Target, a NUDIX hydrolase from Gammaproteobacteria: MKNLSMAVVVKQGKVLVQNRYRRGKGMVFEFPGGSVDSGESGEQAAIRELWEETGLNGLKVLGNHTAKNSYGGEISSYGGEISYVV

Starting binder, a nanobody of 123 residues: QVQLVETGGGLVQAGGSLRLSCVASGGTSSIITVGWFRQAPGKERDFVAGIYIPVGGTYYQDSVKGRFTISRDNAKNTVYLQMNSLKPEDTAVYYCKARYRPPGRPGERDEVWGRGTLVTVSS

The site centers on the target's helical stretch from Ile47 to Thr54, with neighboring loops and the strand residues Arg20, Tyr21 and Gly33. All structures and outcomes here are computed, not measured. Numbering is sequential along each chain rather than by an antibody scheme, and every replacement is in the binder. Each candidate is made from and compared with the parent, the best design so far. The first parent has no reliably predicted binding position.

## Candidate 1: position 50

Replacing glycine 50 with glutamate in CDR2 is computed to be unfavorable. The replacement adds bulk and negative charge, but neither design docks convincingly, so no contact explains the difference.

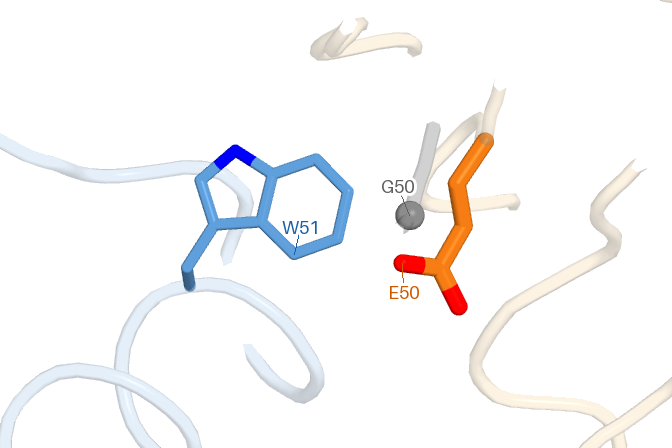
Glycine 50 to glutamate near target Trp51, with the old side chain gray, the new one orange and target residues blue. These views use one predicted model apiece and draw its polar contacts as dashes; the text goes by what most predictions agree on, which may be fewer bonds.

## Candidate 2: position 32

With isoleucine 32 changed to tyrosine in CDR1, the candidate is expected to be a stronger binder. A defined complex appears, in which Tyr32 lies against target Glu53 and hydrogen-bonds to it. Tyrosine offers a broad ring and a hydroxyl donor, plausibly suiting a carboxylate better than isoleucine's hydrocarbon does. This candidate becomes the parent.

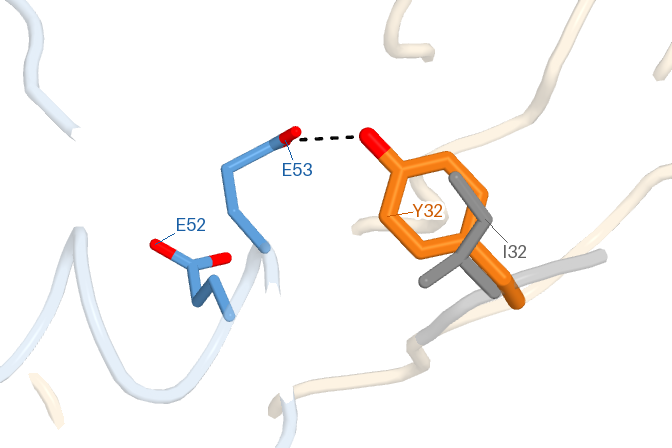
Isoleucine 32 to tyrosine, beside target Glu52 and Glu53.

## Candidate 3: positions 32, 51, 57 and 106

Changing tyrosine 32 to phenylalanine, isoleucine 51 to proline, glycine 57 to serine and proline 106 to leucine puts the candidate far behind in the prediction. It no longer docks reliably. Phenylalanine cannot make Tyr32's hydrogen bond, while the other three residues only grazed the target. Exchanging prolines and glycines may also reshape the loops.

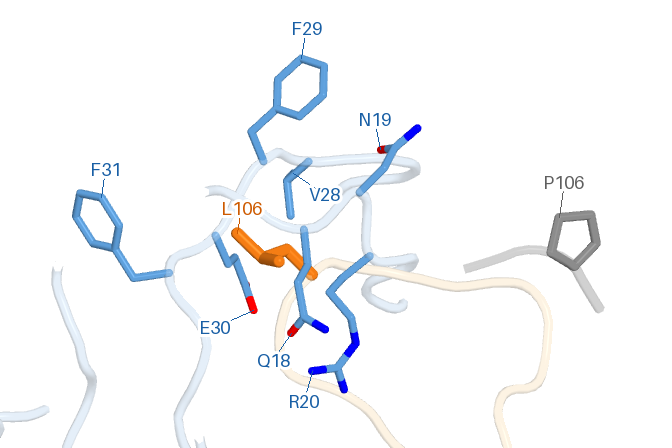
Proline 106 to leucine, overlaid on the parent's pose near target Asn19, Arg20 and Phe29.

## Candidate 4: positions 33, 50, 59 and 111

Together, threonine 33 to serine, glycine 50 to serine, tyrosine 59 to phenylalanine and glutamate 111 to aspartate are computed to be favorable. Ser50 hydrogen-bonds to target Trp51, which glycine only brushed. Phe59 keeps tyrosine's contact with Trp51 and adds target Ile47 and Asn57, a largely nonpolar patch suited to a plain ring.

Ser33 still touches target Glu52 but gives up threonine's Trp51 contact and its hydrogen bond to the Glu52 backbone. Position 111 has no lasting contact either way, while the backbone of binder Gly107 gains a hydrogen bond to target Arg20. The credit cannot be divided, and all four replacements are carried forward.

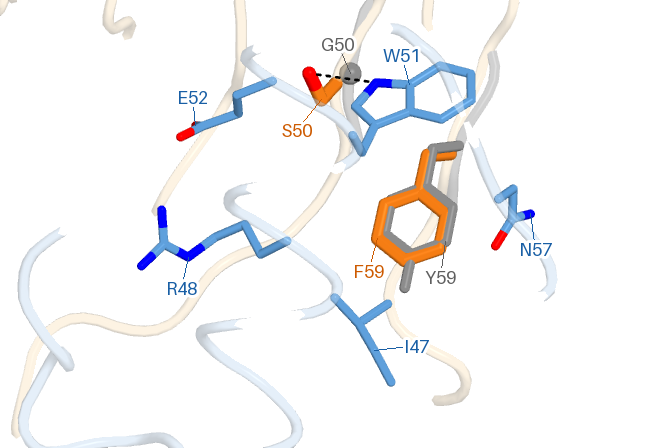
Tyrosine 59 to phenylalanine and glycine 50 to serine, with target Ile47, Trp51 and Asn57.

## Candidate 5: positions 57, 58, 97 and 109

A much weaker binder is expected from glycine 57 to tyrosine, threonine 58 to valine, lysine 97 to glutamine and arginine 109 to histidine. The model finds no dependable placement. In the parent, Lys97 forms a salt bridge with target Glu52, and Arg109 with target Glu49 and Glu53. Removing two positive charges from this acidic face is a likely cause, though the CDR2 replacements may contribute.

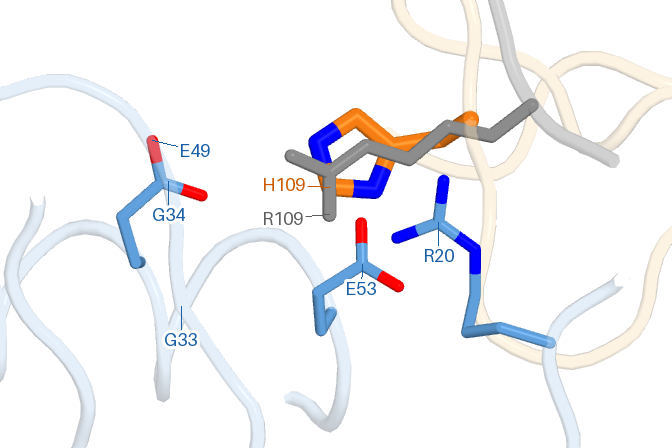
Arginine 109 to histidine, overlaid on the parent's pose near target Arg20, Glu49 and Glu53.

## Candidate 6: positions 32, 33, 52 and 107

This candidate combines tyrosine 32 to glycine, serine 33 to alanine, tyrosine 52 to methionine and glycine 107 to serine, and comes out far behind in the prediction. Its position becomes uncertain. Two rings are gone, Tyr32 from target Glu53 and Tyr52 from target Trp51, Thr54 and Gly55. Serine might also disturb the Gly107 backbone, which hydrogen-bonds to target Arg20 and Tyr21.

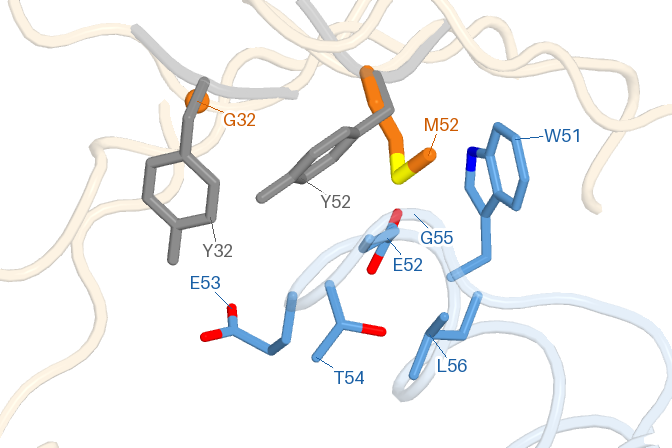
Tyrosine 52 to methionine and tyrosine 32 to glycine, overlaid on the parent's pose along target Trp51 to Leu56.

## Candidate 7: position 32

Tyrosine 32 to phenylalanine, made alone, is computed to be unfavorable. The ring still rests on target Glu53, but the hydrogen bond disappears. Binder Arg109 also loses its salt bridge to target Glu49 and its bond to the target's Gly33 backbone. A single hydroxyl thus appears to support a wider polar network.

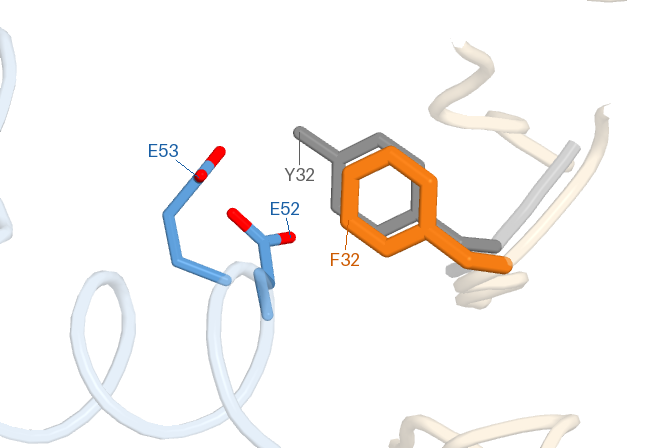
Tyrosine 32 to phenylalanine, beside target Glu52 and Glu53.

## Candidate 8: position 109

Changing arginine 109 to tryptophan in CDR3 is expected to give a far weaker binder. No convincing complex remains. Despite lying near the like charge of target Arg20, arginine bridges target Glu49 and Glu53 and hydrogen-bonds to the Gly33 backbone. Tryptophan is large but neutral, which suggests that charge and multiple hydrogen-bond donors matter more here than bulk.

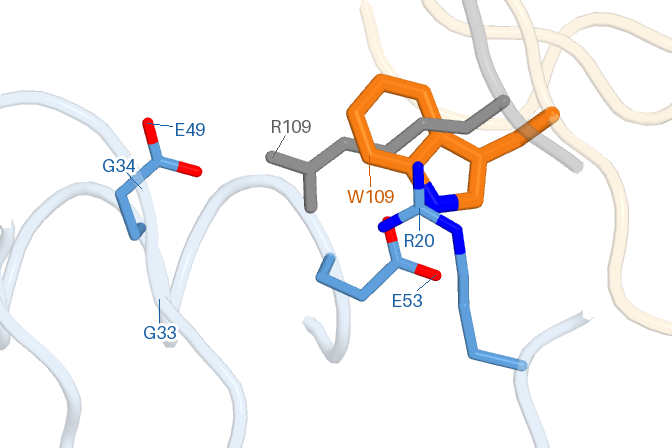
Arginine 109 to tryptophan, among target Arg20, Gly33, Glu49 and Glu53.

## Candidate 9: positions 33, 51, 52 and 106

The combination of serine 33 to aspartate, isoleucine 51 to glutamine, tyrosine 52 to aspartate and proline 106 to threonine is computed to be strongly unfavorable. Docking becomes unreliable. Ser33 touched target Glu52 and Tyr52 covered the end of the same helix, so the new aspartates may be repelled by its glutamates. Losing the ring could also matter.

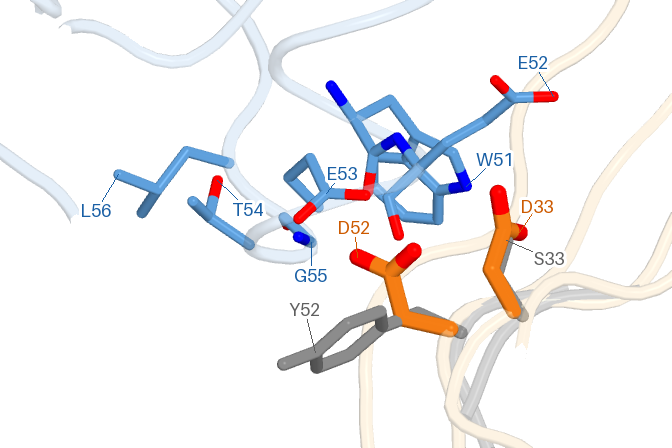
Tyrosine 52 and serine 33 to aspartate, overlaid on the parent's pose near target Trp51, Glu52 and Glu53.

## Candidate 10: positions 51, 58, 59 and 99

With isoleucine 51 to leucine, threonine 58 to alanine, phenylalanine 59 to asparagine and arginine 99 to threonine, the candidate falls far behind in the prediction. It has no settled position. Arg99 formed salt bridges with target Glu49, Glu52 and Glu53, and Phe59 covered target Ile47 and Trp51. Small polar side chains probably fill neither role, but their effects are not separated.

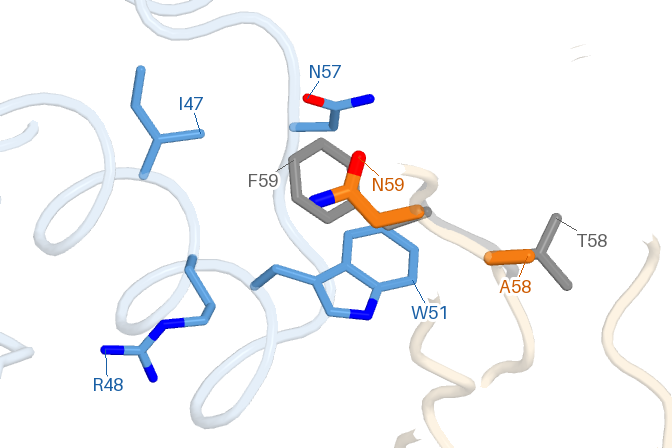
Phenylalanine 59 to asparagine and threonine 58 to alanine, overlaid on the parent's pose near target Ile47, Trp51 and Asn57.

## Candidate 11: positions 32, 50, 99 and 109

Tyrosine 32 to lysine, serine 50 to glycine, arginine 99 to tyrosine and arginine 109 to alanine yield what is expected to be a much weaker binder. The model cannot place it with confidence. Both arginines facing the target's glutamates are removed, along with the serine bonded to target Trp51. One new lysine apparently cannot compensate.

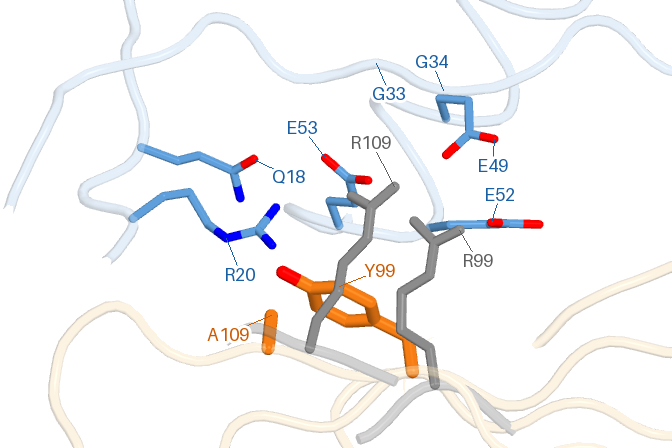
Arginine 99 to tyrosine and arginine 109 to alanine, near target Glu49, Glu52 and Glu53.

## Candidate 12: positions 52, 58, 59 and 108

Replacing tyrosine 52 with phenylalanine, threonine 58 with serine, phenylalanine 59 with tyrosine and glutamate 108 with aspartate is computed to be highly unfavorable. Yet most contacts survive: Phe52 covers the same target residues, and Asp108 still meets target Tyr21. Position 59 loses target Asn57, and binder Glu44 loses a hydrogen bond to target Ser38. These small differences do not readily explain so large a drop.

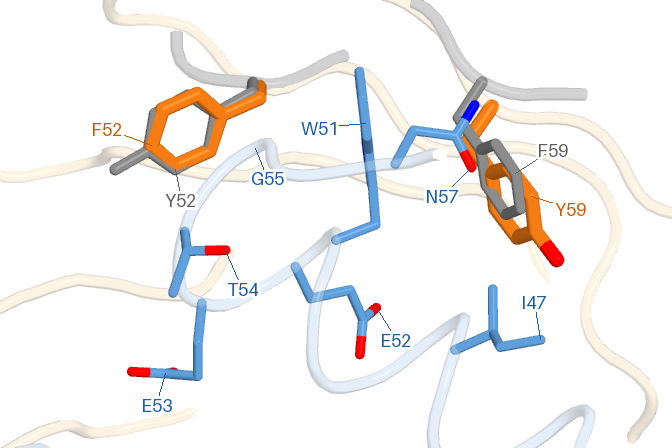
Tyrosine 52 to phenylalanine and phenylalanine 59 to tyrosine, with target Ile47, Trp51, Thr54 and Asn57.

## Candidate 13: position 57

On its own, glycine 57 to glutamine comes out far behind in the prediction. The defined complex is lost, although glycine only skimmed target Trp51. There may be no room for a side chain, or CDR2 may need a backbone shape that glycine adopts most easily.

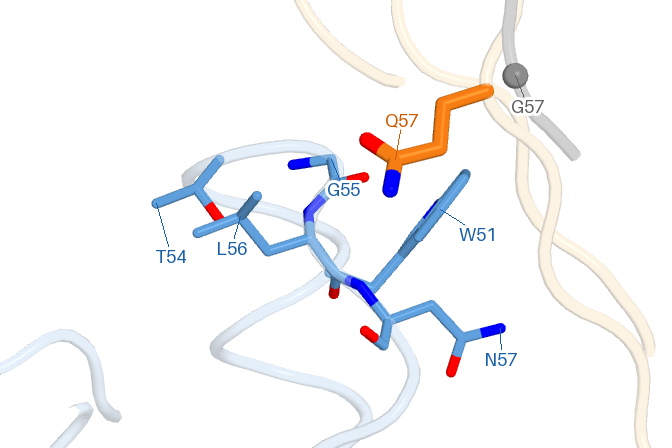
Glycine 57 to glutamine, overlaid on the parent's pose near target Trp51, Gly55 and Asn57.

## Candidate 14: positions 52, 57, 97 and 106

A far weaker binder is expected when tyrosine 52 goes to phenylalanine, glycine 57 to methionine, lysine 97 to asparagine and proline 106 to methionine. No reliable arrangement emerges. Phe52 stayed docked in candidate 12, so likelier causes are the side chain added at position 57 and the removal of Lys97's salt bridge to target Glu52.

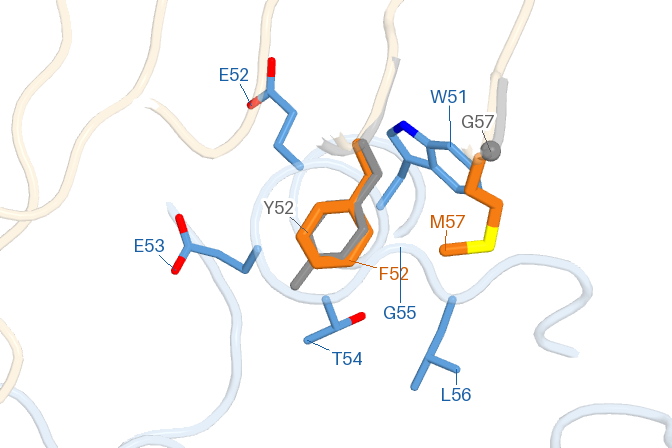
Tyrosine 52 to phenylalanine and glycine 57 to methionine, overlaid on the parent's pose along target Trp51 to Leu56.

## Candidate 15: position 55

Valine 55 to serine in CDR2 is computed to be favorable. Neither residue makes a persistent target contact, so any benefit is presumably indirect, perhaps through the loop's shape. This candidate becomes the parent, and its nearby Tyr52 now also touches target Glu52 and Glu53.

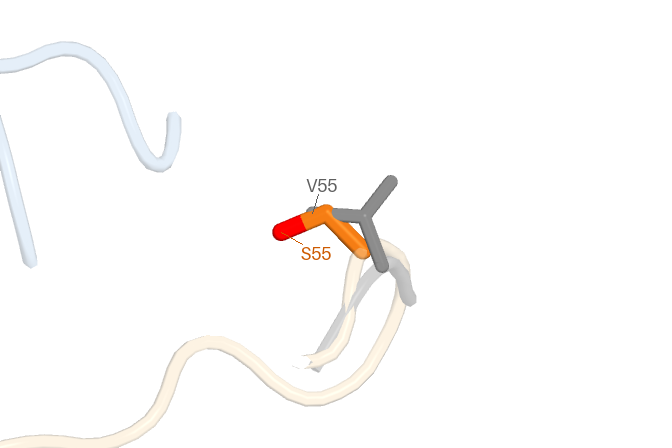
Valine 55 to serine, with no target residue close enough to be drawn.

## Candidate 16: positions 32, 52, 58 and 59

The candidate carrying tyrosine 32 to lysine, tyrosine 52 to phenylalanine, threonine 58 to serine and phenylalanine 59 to tyrosine comes out behind in the prediction. Lys32 forms a salt bridge with target Glu53 and hydrogen-bonds to its backbone, and binder Ser33 gains a bond to the target's Glu52 backbone. However, position 52 no longer touches Glu52, and binder Arg109 no longer lies against Glu53. Positions 58 and 59 keep their contacts. Added bonds evidently do not guarantee a better design.

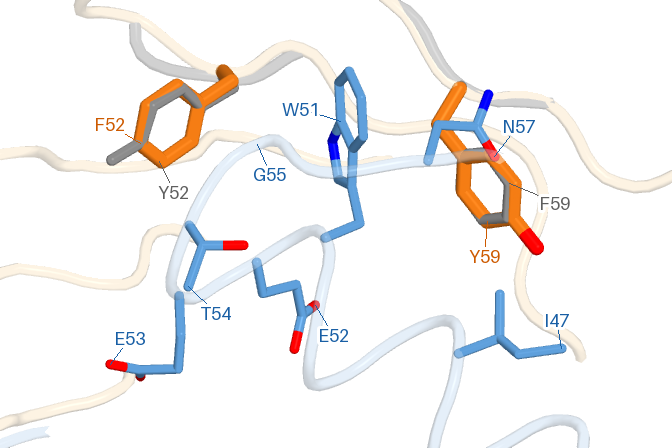
Tyrosine 52 to phenylalanine and phenylalanine 59 to tyrosine, with target Ile47, Trp51, Glu52 and Glu53.

## Candidate 17: positions 52, 57, 59 and 107

Taken together, tyrosine 52 to tryptophan, glycine 57 to threonine, phenylalanine 59 to methionine and glycine 107 to leucine are computed to be very unfavorable. The binder loses its defined position. Both rings contacting target Trp51 change shape, and two glycines acquire side chains, including the one bonded to target Arg20 and Tyr21. Crowding or loop strain is plausible.

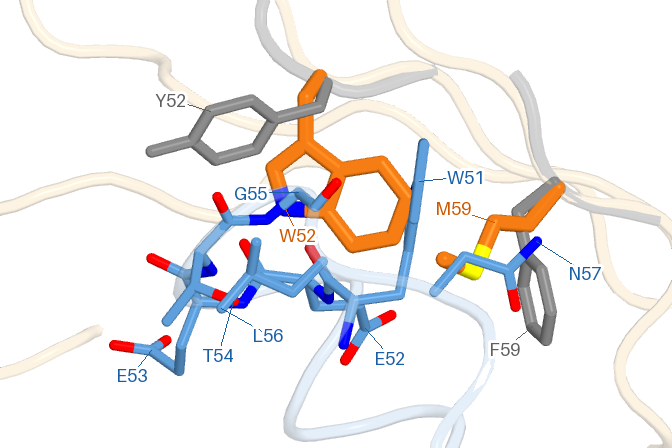
Tyrosine 52 to tryptophan and phenylalanine 59 to methionine, overlaid on the parent's pose near target Trp51, Thr54 and Asn57.

## Candidate 18: position 52

With tyrosine 52 changed to asparagine, the candidate is expected to be a weaker binder. Tyrosine spreads across target Trp51 through Gly55, whereas asparagine only grazes Trp51, Thr54 and Gly55. The shorter side chain seems unable to cover the end of the helix.

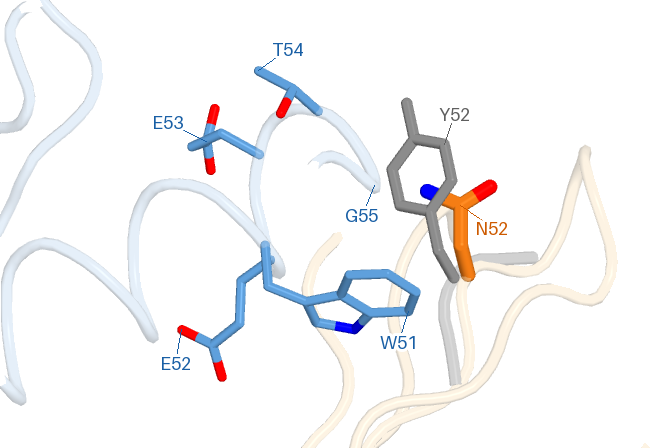
Tyrosine 52 to asparagine, beside target Trp51 to Gly55.

## The resulting design

Candidate 15 is the best overall: QVQLVETGGGLVQAGGSLRLSCVASGGTSSIYSVGWFRQAPGKERDFVASIYIPSGGTFYQDSVKGRFTISRDNAKNTVYLQMNSLKPEDTAVYYCKARYRPPGRPGERDDVWGRGTLVTVSS

It carries Tyr32, Ser33, Ser50, Ser55, Phe59 and Asp111 in place of the starting residues. It comes out far ahead of the start in the prediction, with a moderately confident interface.

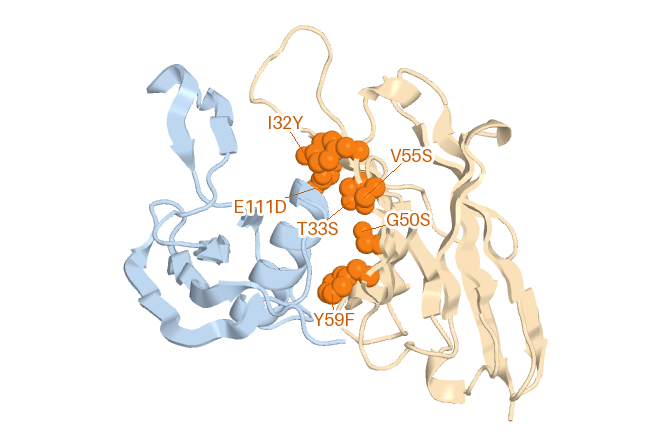
The final complex, with the target pale blue, the binder pale orange and side chains that differ from the start as orange spheres.

## What this target wants

The predictions favor positive charge facing the target's Glu49, Glu52 and Glu53, supplied by binder Lys97, Arg99 and Arg109, even with target arginines nearby. Only Arg109 is tested alone. At binder position 32 they favor tyrosine, whose ring and hydroxyl both engage Glu53.

Around target Trp51, the favored design places aromatic rings at binder positions 52 and 59 and a small hydrogen-bonding serine at 50, although Ser50 and Phe59 enter only as part of a group. Serine is preferred to valine at binder position 55. Binder Phe37 and Phe47 against target Arg48, and Glu44 against target Ser38, add framework contacts that remain untested.

The predictions argue against neutralizing the CDR3 positive charges, adding acidic residues near the helix, shrinking Tyr52 or removing the hydroxyl of Tyr32. They also favor keeping binder Gly57 and, less certainly, Gly107: a residue with no side chain can still be hard to replace.